# Side chain by side chain: a minibinder for a PadR-family regulator

The target is a Pseudomonadota protein containing the N-terminal domain of a PadR transcription regulator. Its binding site spans a helical surface, neighboring strands and a loop, mixing hydrophobic side chains with charged ones.

Target sequence: MTETNDANAKWDAQLRKGTLELAVLGALQHEAKYGLALLNYFRTFDTMQITEGTLYPLLDRLKREGVLTASWQQEGEQRPRKFYALTELGHQKLNELSARWQRSVEDLQQLLDAPLKKKESDNE

The 84-residue starting minibinder: RIEEEIKRFFGGEEEMEEFLRRSFEEYMKEKRERLIEEGESEEEIEVEEEDVLEVIDRIEMKLPEASDDLKDEMYRRLRDIVNQ

Here is the predicted structure of the unmutated complex.
């Protein structure tokens, strides 16, 4: 009747949380972005609707771990903004997490594609 | 304009200024503690322009729906508060 959204919402939230670090690294792989720009970028994806409360602590942690670096940049006459970029360690981590994600996707798809069974697969 | 945003987010201008002062004080407390652990003299730790920017950057992420005009006003207001 009406319980479907709550069950799927929990799944979606857990998947986002588990993949958010990879998504941030990917979003920064080609250019630096400031925090709000990252938040707005993620809003363009259906499955990556995150809040600032989730993103900000992750950026802080990644900066402390040396995965990201930050610099102040000014565009035009507005106040300077803090841009994040991948460090060399960050590019390494992006490559590692990308490979792990790809393996996980392949493994899960193989499980989902397993033959329905042995008695029907040989139907004449 | 921003007056409506100030009321919406903070309740009024006095509340916004108190929020800015608290945010800055919390940030400076963290900065001083870190620098003292790194060996700096407490008396030599001065407020820098970057400190105002750091506070506003943190606030920007907490209030992503605030307009750029409001964020620029908060920046100007905090600079004035700090420079008093």
């Amino acid at each position: 009747m009406t319980e479907t959204n709550d069950a799927n919402a929990k799944w979606d939230a857990q998947l986002r949380k588990g993949t958010l670090e990879l998504a941030v690294l990917g979003a920064l792989q080609h250019e630096a972005k400031y925090g709000l720009a990252l938040l707005n970028y993620f809003r363009t994806f259906d499955t990556m609707q995150i809040t600032e409360g989730t993103l900000y602590p992750l950026l802080d942690r990644l900066k402390r771990e040396g995965v990201l670096t930050a610099s102040w940049q000014q565009e035009g006459e507005q106040r300077p903004r803090k841009f994040y970029a991948l460090t060399e360690l960050g590019h390494q981590k992006l490559n590692e997490l990308s490979a792990r994600w790809q393996r996980s996707v392949e493994d899960l798809q193989q499980l989902l594609d397993a033959p329905l069974k042995k008695k029907e697969s040989d139907n004449e | 304009r921003i007056e409506e945003e100030i009321k919406r987010f903070f309740g009024g201008e006095e509340e916004m200024e108190e929020f800015l002062r608290r945010s800055f004080e919390e940030y400076m407390k963290e900065k001083r503690e870190r620098l003292i652990e790194e060996g700096e003299s407490e008396e030599e730790i001065e407020v820098e322009e970057e400190d105002v920017l750091e506070v506003i950057d943190r606030i920007e992420m907490k209030l992503p729906e605030a307009s750029d005009d409001l964020k620029d006003e908060m920046y100007r207001r905090l600079r004035d508060i700090v420079n008093q």

All structures here were computed, so every effect on binding is a prediction rather than a measurement. A script chose the mutations and applied each set to the best design so far, called the template. Mutations always refer to the binder, and target residues are labelled as such.

## 1. L53E

L53, on the binder's third helix, rested against target W72 and P80. With glutamate there, the design ranked far lower, and the model could not place it reliably. A charge is probably a poor partner for these largely nonpolar rings. Leucine stayed.

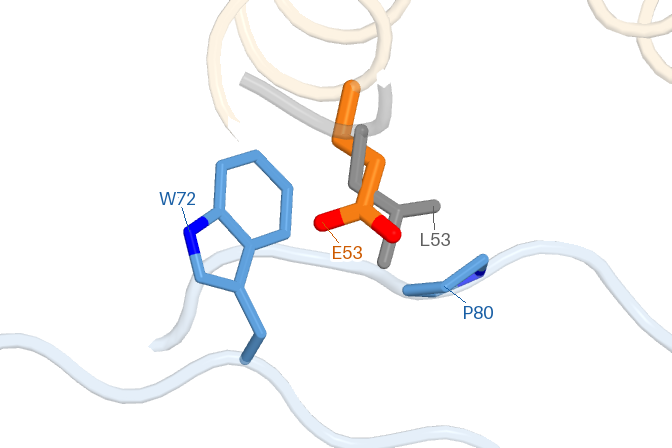
L53E beside target W72 and P80, with the old side chain gray, the new one orange and target residues blue. Only one of the repeated predictions is pictured each time, with dashes for its possible hydrogen bonds; the text goes by what most predictions agree on, which may be fewer bonds.

## 2. L53Y + R58E + D72E

L53 touched target W72 and P80, R58 lay against target Y56 and hydrogen-bonded to it, and D72, on helix 4, formed a salt bridge with target R79. The combination was predicted to be very harmful and was dropped. No dependable binding arrangement emerged. Extra bulk, a reversed charge or a longer acid could each have been responsible.

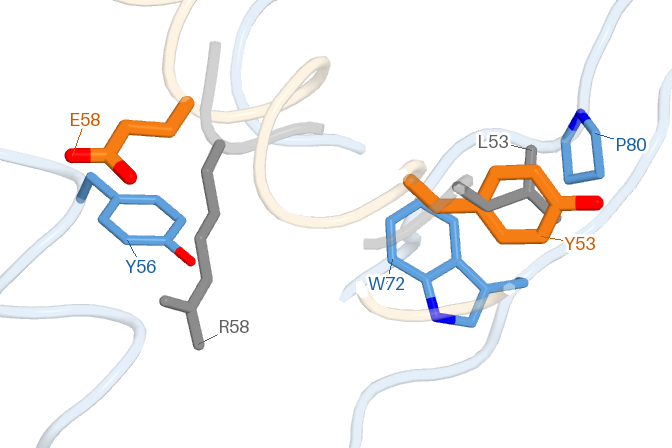
L53Y and R58E with target Y56, W72 and P80.

## 3. E54L

On helix 3, E54 leaned on target W72 and paired with target K82. Leucine made binding far less likely, by the model, leaving the binder's position uncertain. It can cover a ring but cannot complement a lysine's charge, which suggests the salt bridge mattered. The template kept E54.

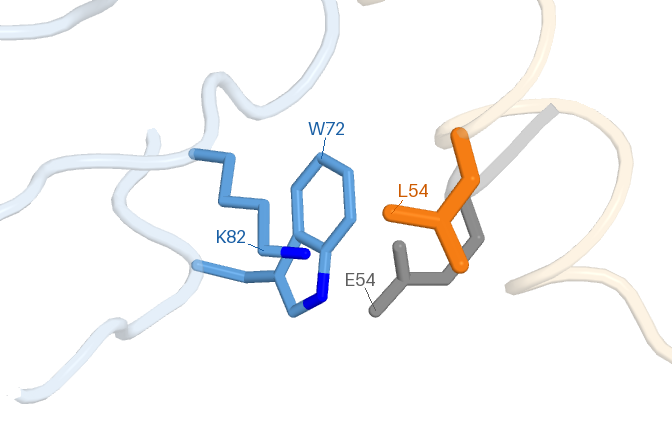
E54L next to target W72 and K82.

## 4. Y75W

Y75, on helix 4, lay against target R79. Tryptophan strengthened the modelled interaction and entered the template. Its larger ring extended across target Q78, R79 and P80. Nearby, binder D68 gained a salt bridge to target R79, while binder D72 reached target Q78 and hydrogen-bonded to the target's R79 backbone. The broader surface may have seated the whole helix better against this loop.

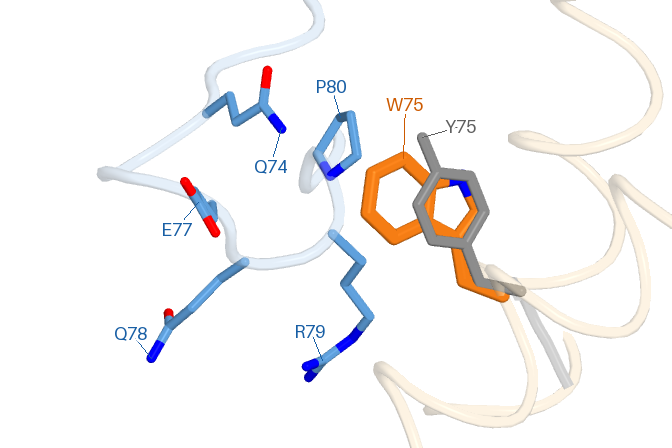
Y75W with target Q74 and E77 through P80.

## 5. R21A + K71L + W75Y

R21, on helix 2, had no lasting target contact. K71 touched the similarly charged target R79, and W75 covered target Q78 through P80. Together the mutations were predicted to be harmless but no help, so the template stood. L71 and Y75 both met target R79, and binder D68 engaged target Q78 as binder D72 left it. Relieving charge repulsion may have offset the smaller ring.

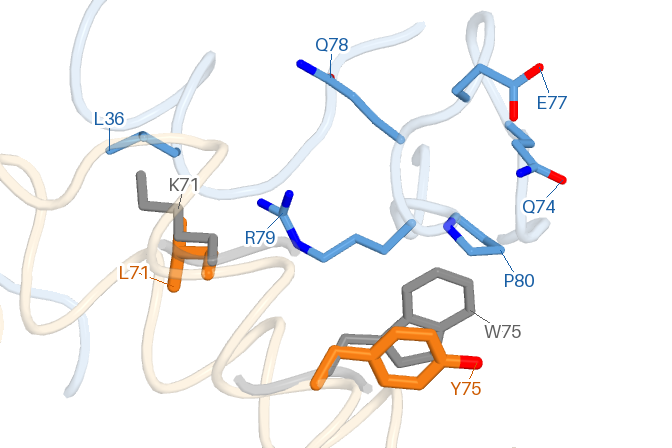
W75Y and K71L near target L36, Q78, R79 and P80.

## 6. P64V

P64, in the loop between helices 3 and 4, only grazed target L36 and R43. The valine design ranked higher and became the template. V64 settled against both residues, suggesting that its compact, branched side chain suited the leucine and the nonpolar stem of the arginine.

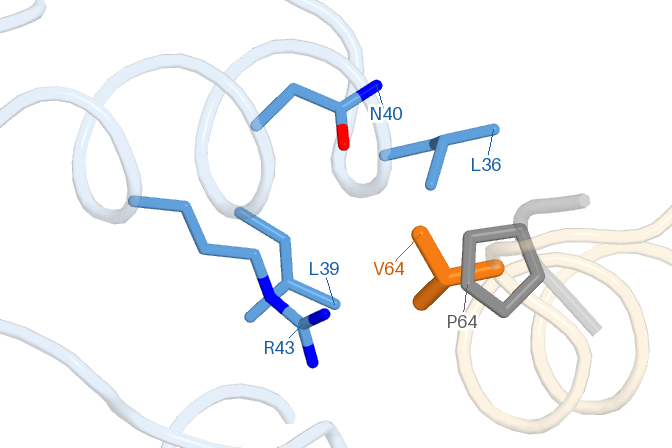
P64V facing target L36, L39, N40 and R43.

## 7. E54S + E60F + V64F

E54 contacted target W72 and K82, E60 touched target L36 and paired with target R79, and V64 met target L36 and R43. The modelled interaction became much weaker, with no trustworthy complex, and the set was discarded. Removing salt-bridging acids while adding bulky rings plausibly hurt both charge pairing and fit.

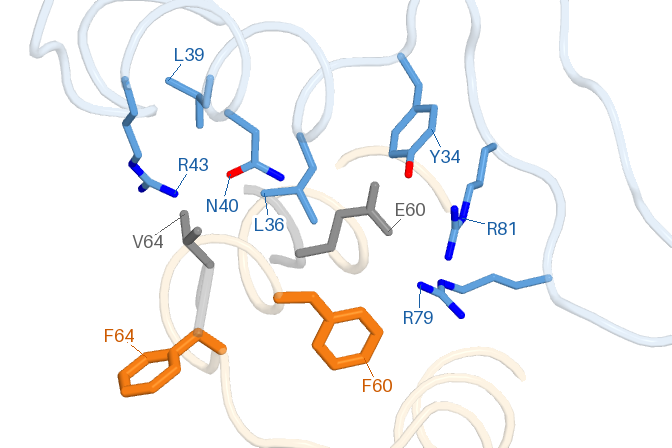
V64F and E60F among target residues including L36, R43, R79 and R81.

## 8. W75Y

W75 spanned target Q78, R79 and P80. Restoring tyrosine alone was predicted to be harmful. Y75 reached only target R79, which lost its contacts with binder D68 and K71. Gains elsewhere, including a salt bridge from binder E60 to target R81, apparently did not compensate. Tryptophan stayed, its wider coverage again the likely advantage.

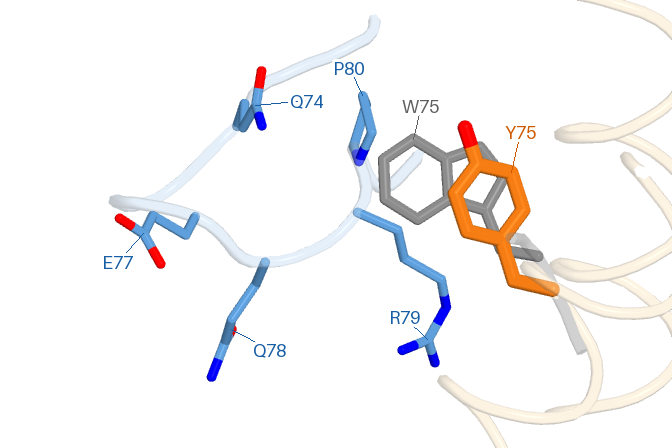
W75Y alongside target Q74 and E77 through P80.

## 9. V64H

V64 nestled against target L36 and R43. By the model, histidine left the design less likely to bind. Like the earlier proline, it only brushed those residues. A flat, polar ring seemed to fill this spot less well than valine, which was retained.

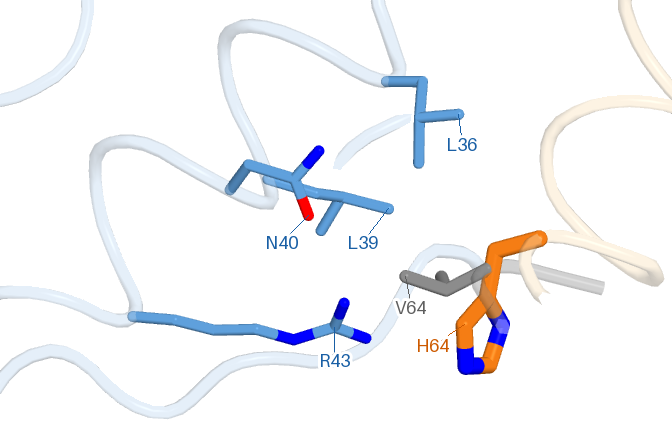
V64H with target L36, L39, N40 and R43.

## 10. M61L + D68N + K71L

M61, on helix 3, lay across target G35, L36, L39, E52 and Y56. D68 paired with target R79 and R81, and K71 touched target R79. This design ranked far lower and was set aside. L61 missed target L36 and L39, N68 replaced the salt bridges with hydrogen bonds, and L71 still met target R79. Shorter reach and lost charge are both plausible causes.

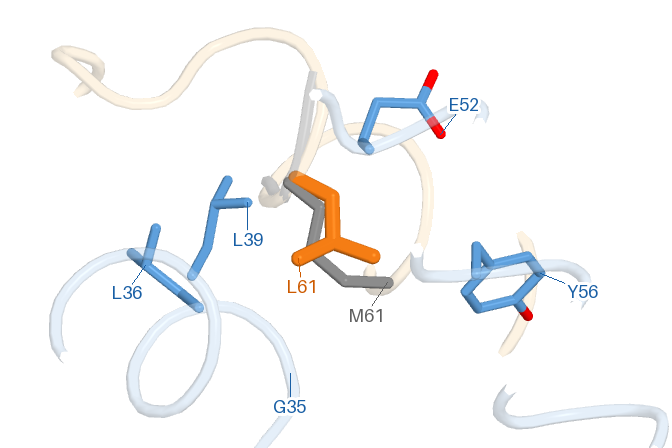
M61L against target G35, L36, L39, E52 and Y56.

## 11. F19Y + E43G + E60D

F19, on helix 2, and E43, in a loop, made no persistent target contact. E60, on helix 3, touched target L36 and formed a salt bridge with target R79. The trio was predicted to be helpful, and all were carried forward. D60 kept the same partners, while Y19 and G43 remained off the interface. The contacts neither explain the gain nor single out a mutation.

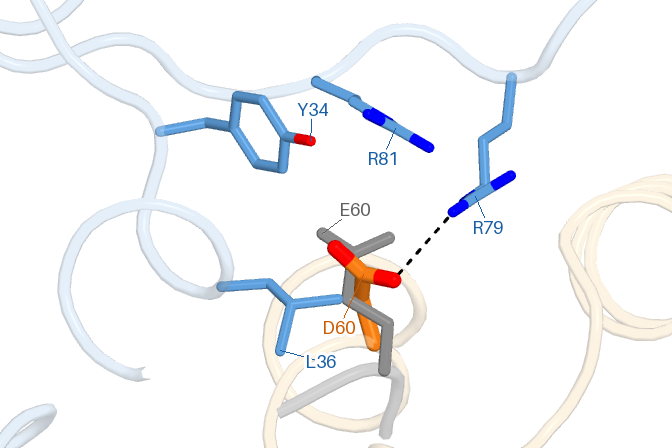
E60D amid target Y34, L36, R79 and R81.

## 12. L53V + V64E + W75D

L53 sat against target W72 and P80, V64 against target L36 and R43, and W75 along target Q78 through P80. Predicted binding weakened sharply, leaving the template unchanged. E64 gained a salt bridge to target R43, but V53 lost target P80, D75 touched only target R79, and binder E54 and D57 slipped off target W72. The lost packing probably outweighed the new charge pair.

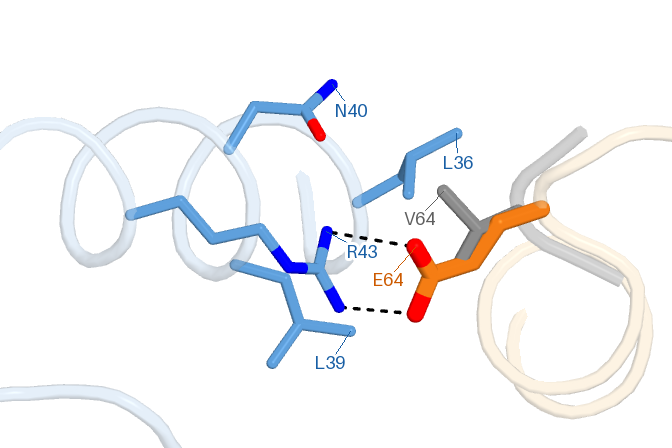
V64E near target L36, L39, N40 and R43.

## 13. R58F

R58, on helix 3, rested on target Y56. Phenylalanine ranked lower and was not kept. It preserved that contact and added target E52, but binder V64 lost touch with target R43. A flexible, positive side chain may suit a spot near glutamate better than a rigid, nonpolar ring.

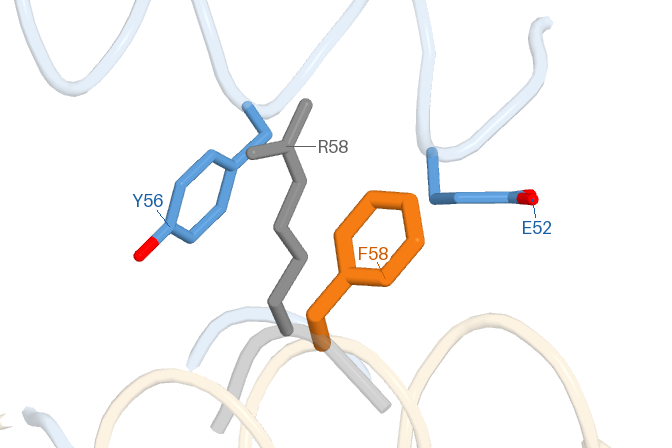
R58F beside target E52 and Y56.

## 14. D60I

Binder D60 touched target L36 and paired with target R79. Isoleucine was predicted to be very harmful, so aspartate remained. I60 met target R79 without a salt bridge. Binder M61 also lost target L36 and L39, and binder E50 lost its hydrogen bond to target W72. An acid here may help hold all of helix 3 in position.

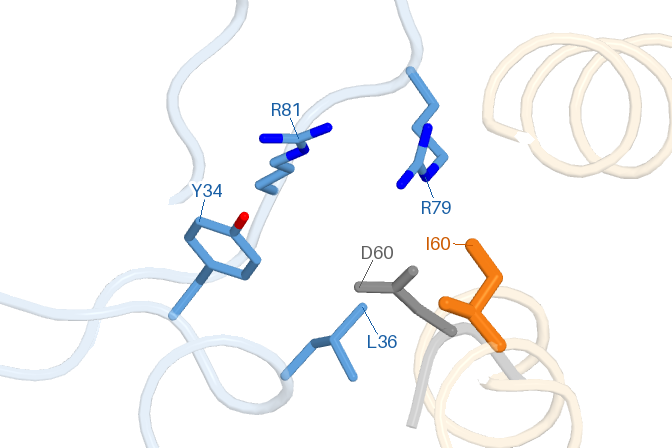
D60I with target Y34, L36, R79 and R81.

## 15. K62N + D68E + D72Q

K62 touched target E52, and D68 paired with target R79 and R81. D72 met target Q78 and engaged both the charge and backbone of target R79. The model judged this design much less likely to bind, and it was dropped. N62 and E68 kept their partners. Q72 hydrogen-bonded to the target backbone at E77 and R79 but lost the salt bridge, a plausible cause that was never tested alone.

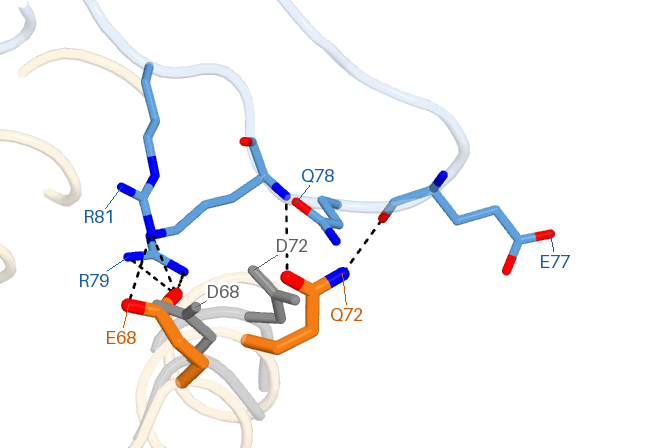
D72Q and D68E by target E77, Q78, R79 and R81.

## 16. E50M + E54Y + K62H

E50 and E54 both lay against target W72, with E50 hydrogen-bonding to it. E54 also made polar links to target Y56 and K82, and K62 touched target E52. The design fell far below the template, which stayed in place. Packing against target W72 and E52 survived, but the hydrogen bonds and salt bridge vanished, and binder V64 left target R43. Packing alone seemed insufficient here.

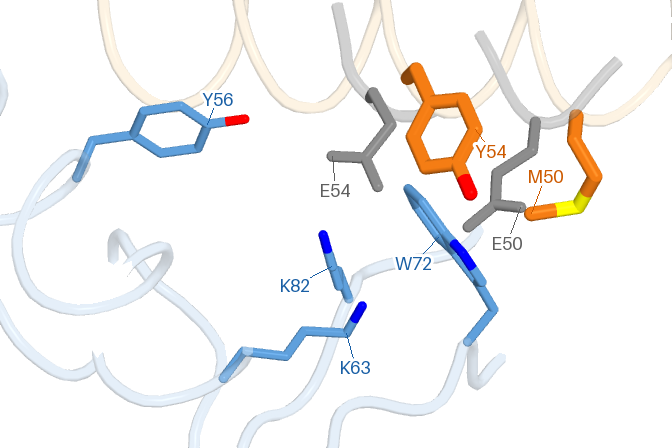
E54Y and E50M around target Y56, K63, W72 and K82.

## 17. E40V

E40 occupied a binder loop with no regular target partner. Valine left the modelled interaction about the same and was not adopted. It also stayed clear of the target, which probably explains the tolerance, although binder M61 lost contact with target L36.

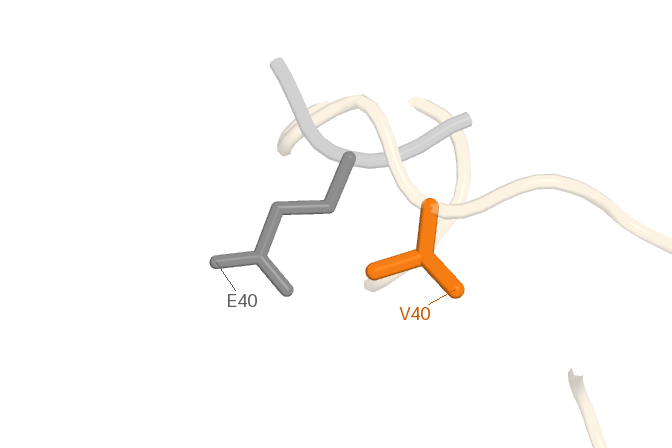
E40V, with no target residue close enough to show.

## 18. R34E

R34, on helix 2, sat near another positive charge, target R64. Reversing its charge was predicted to be neutral, so the template kept arginine. E34 removed the like-charge pairing but found no stable partner, suggesting that any repulsion there had cost little.

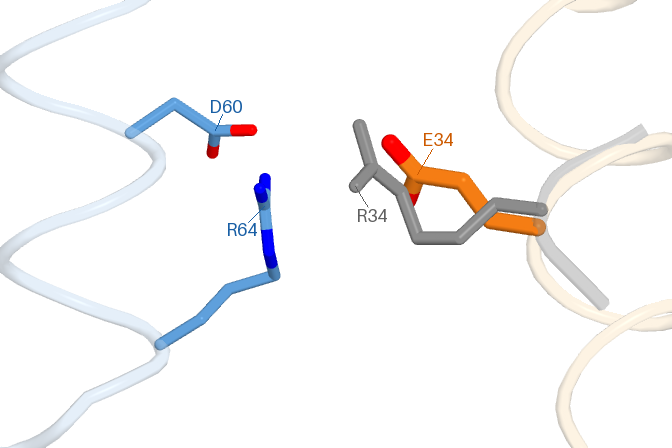
R34E with target D60 and R64.

## 19. E50R + M61F + D72P

E50 hydrogen-bonded to target W72, M61 covered the patch around target L36 and Y56, and D72 held target Q78 and R79. Binding became far less likely in the model, which found no convincing placement, and the mutations were rejected. A reversed charge, a crowded ring or a proline disrupting helix 4 could each have contributed.

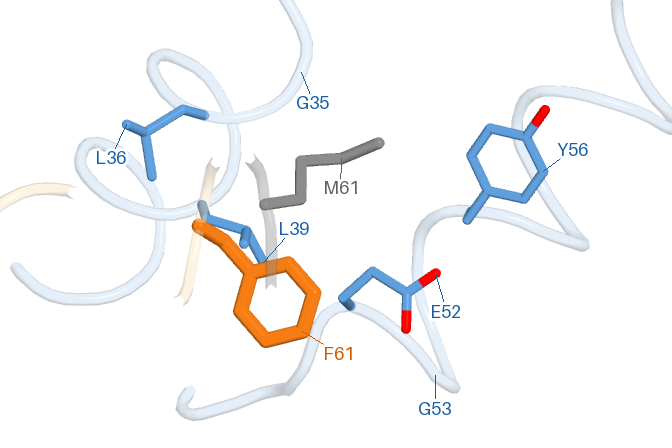
M61F laid onto the template's pose, with target G35, L36, L39, E52, G53 and Y56.

## The best design and what the target wants

Design 11 was the overall best. Carrying F19Y + E43G + E60D + P64V + Y75W, it ranked far above the start and had a confidently predicted interface.

Its sequence: RIEEEIKRFFGGEEEMEEYLRRSFEEYMKEKRERLIEEGESEGEIEVEEEDVLEVIDRIDMKLVEASDDLKDEMWRRLRDIVNQ

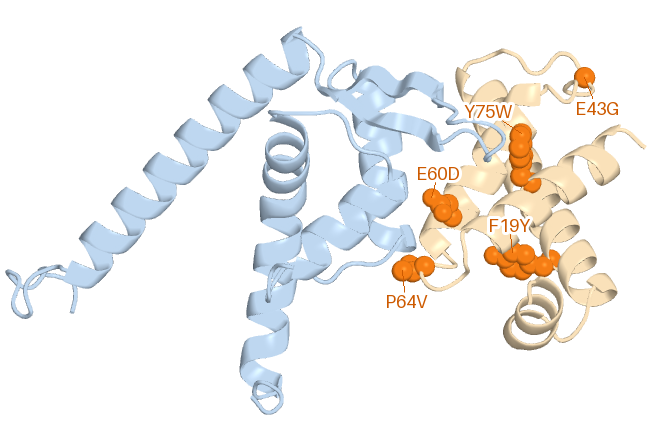
The final complex, with the target pale blue, the binder pale orange and side chains that differ from the start as orange spheres.

The predictions favor an interface carried by helices 3 and 4, with well-fitted hydrophobic side chains: leucine at 53 against target W72 and P80, compact valine at 64 against target L36 and R43, and broad tryptophan at 75 across target Q78 through P80. Flexible methionine at 61 also appears suitable, though it was only changed alongside other positions.

They also favor acids facing the target's positive charges. The clearest cases are binder E54 with target K82 and binder D60 with target R79. Combined mutations suggest keeping binder D68 and D72 for the target's arginines, and binder E50 for its hydrogen bond to target W72. Beside target Y56, arginine at 58 is preferred to phenylalanine.

By the model, the things to avoid are an acid at 53, histidine at 64, a smaller side chain at 75, and hydrophobic replacements for the salt-bridging acids at 54 and 60.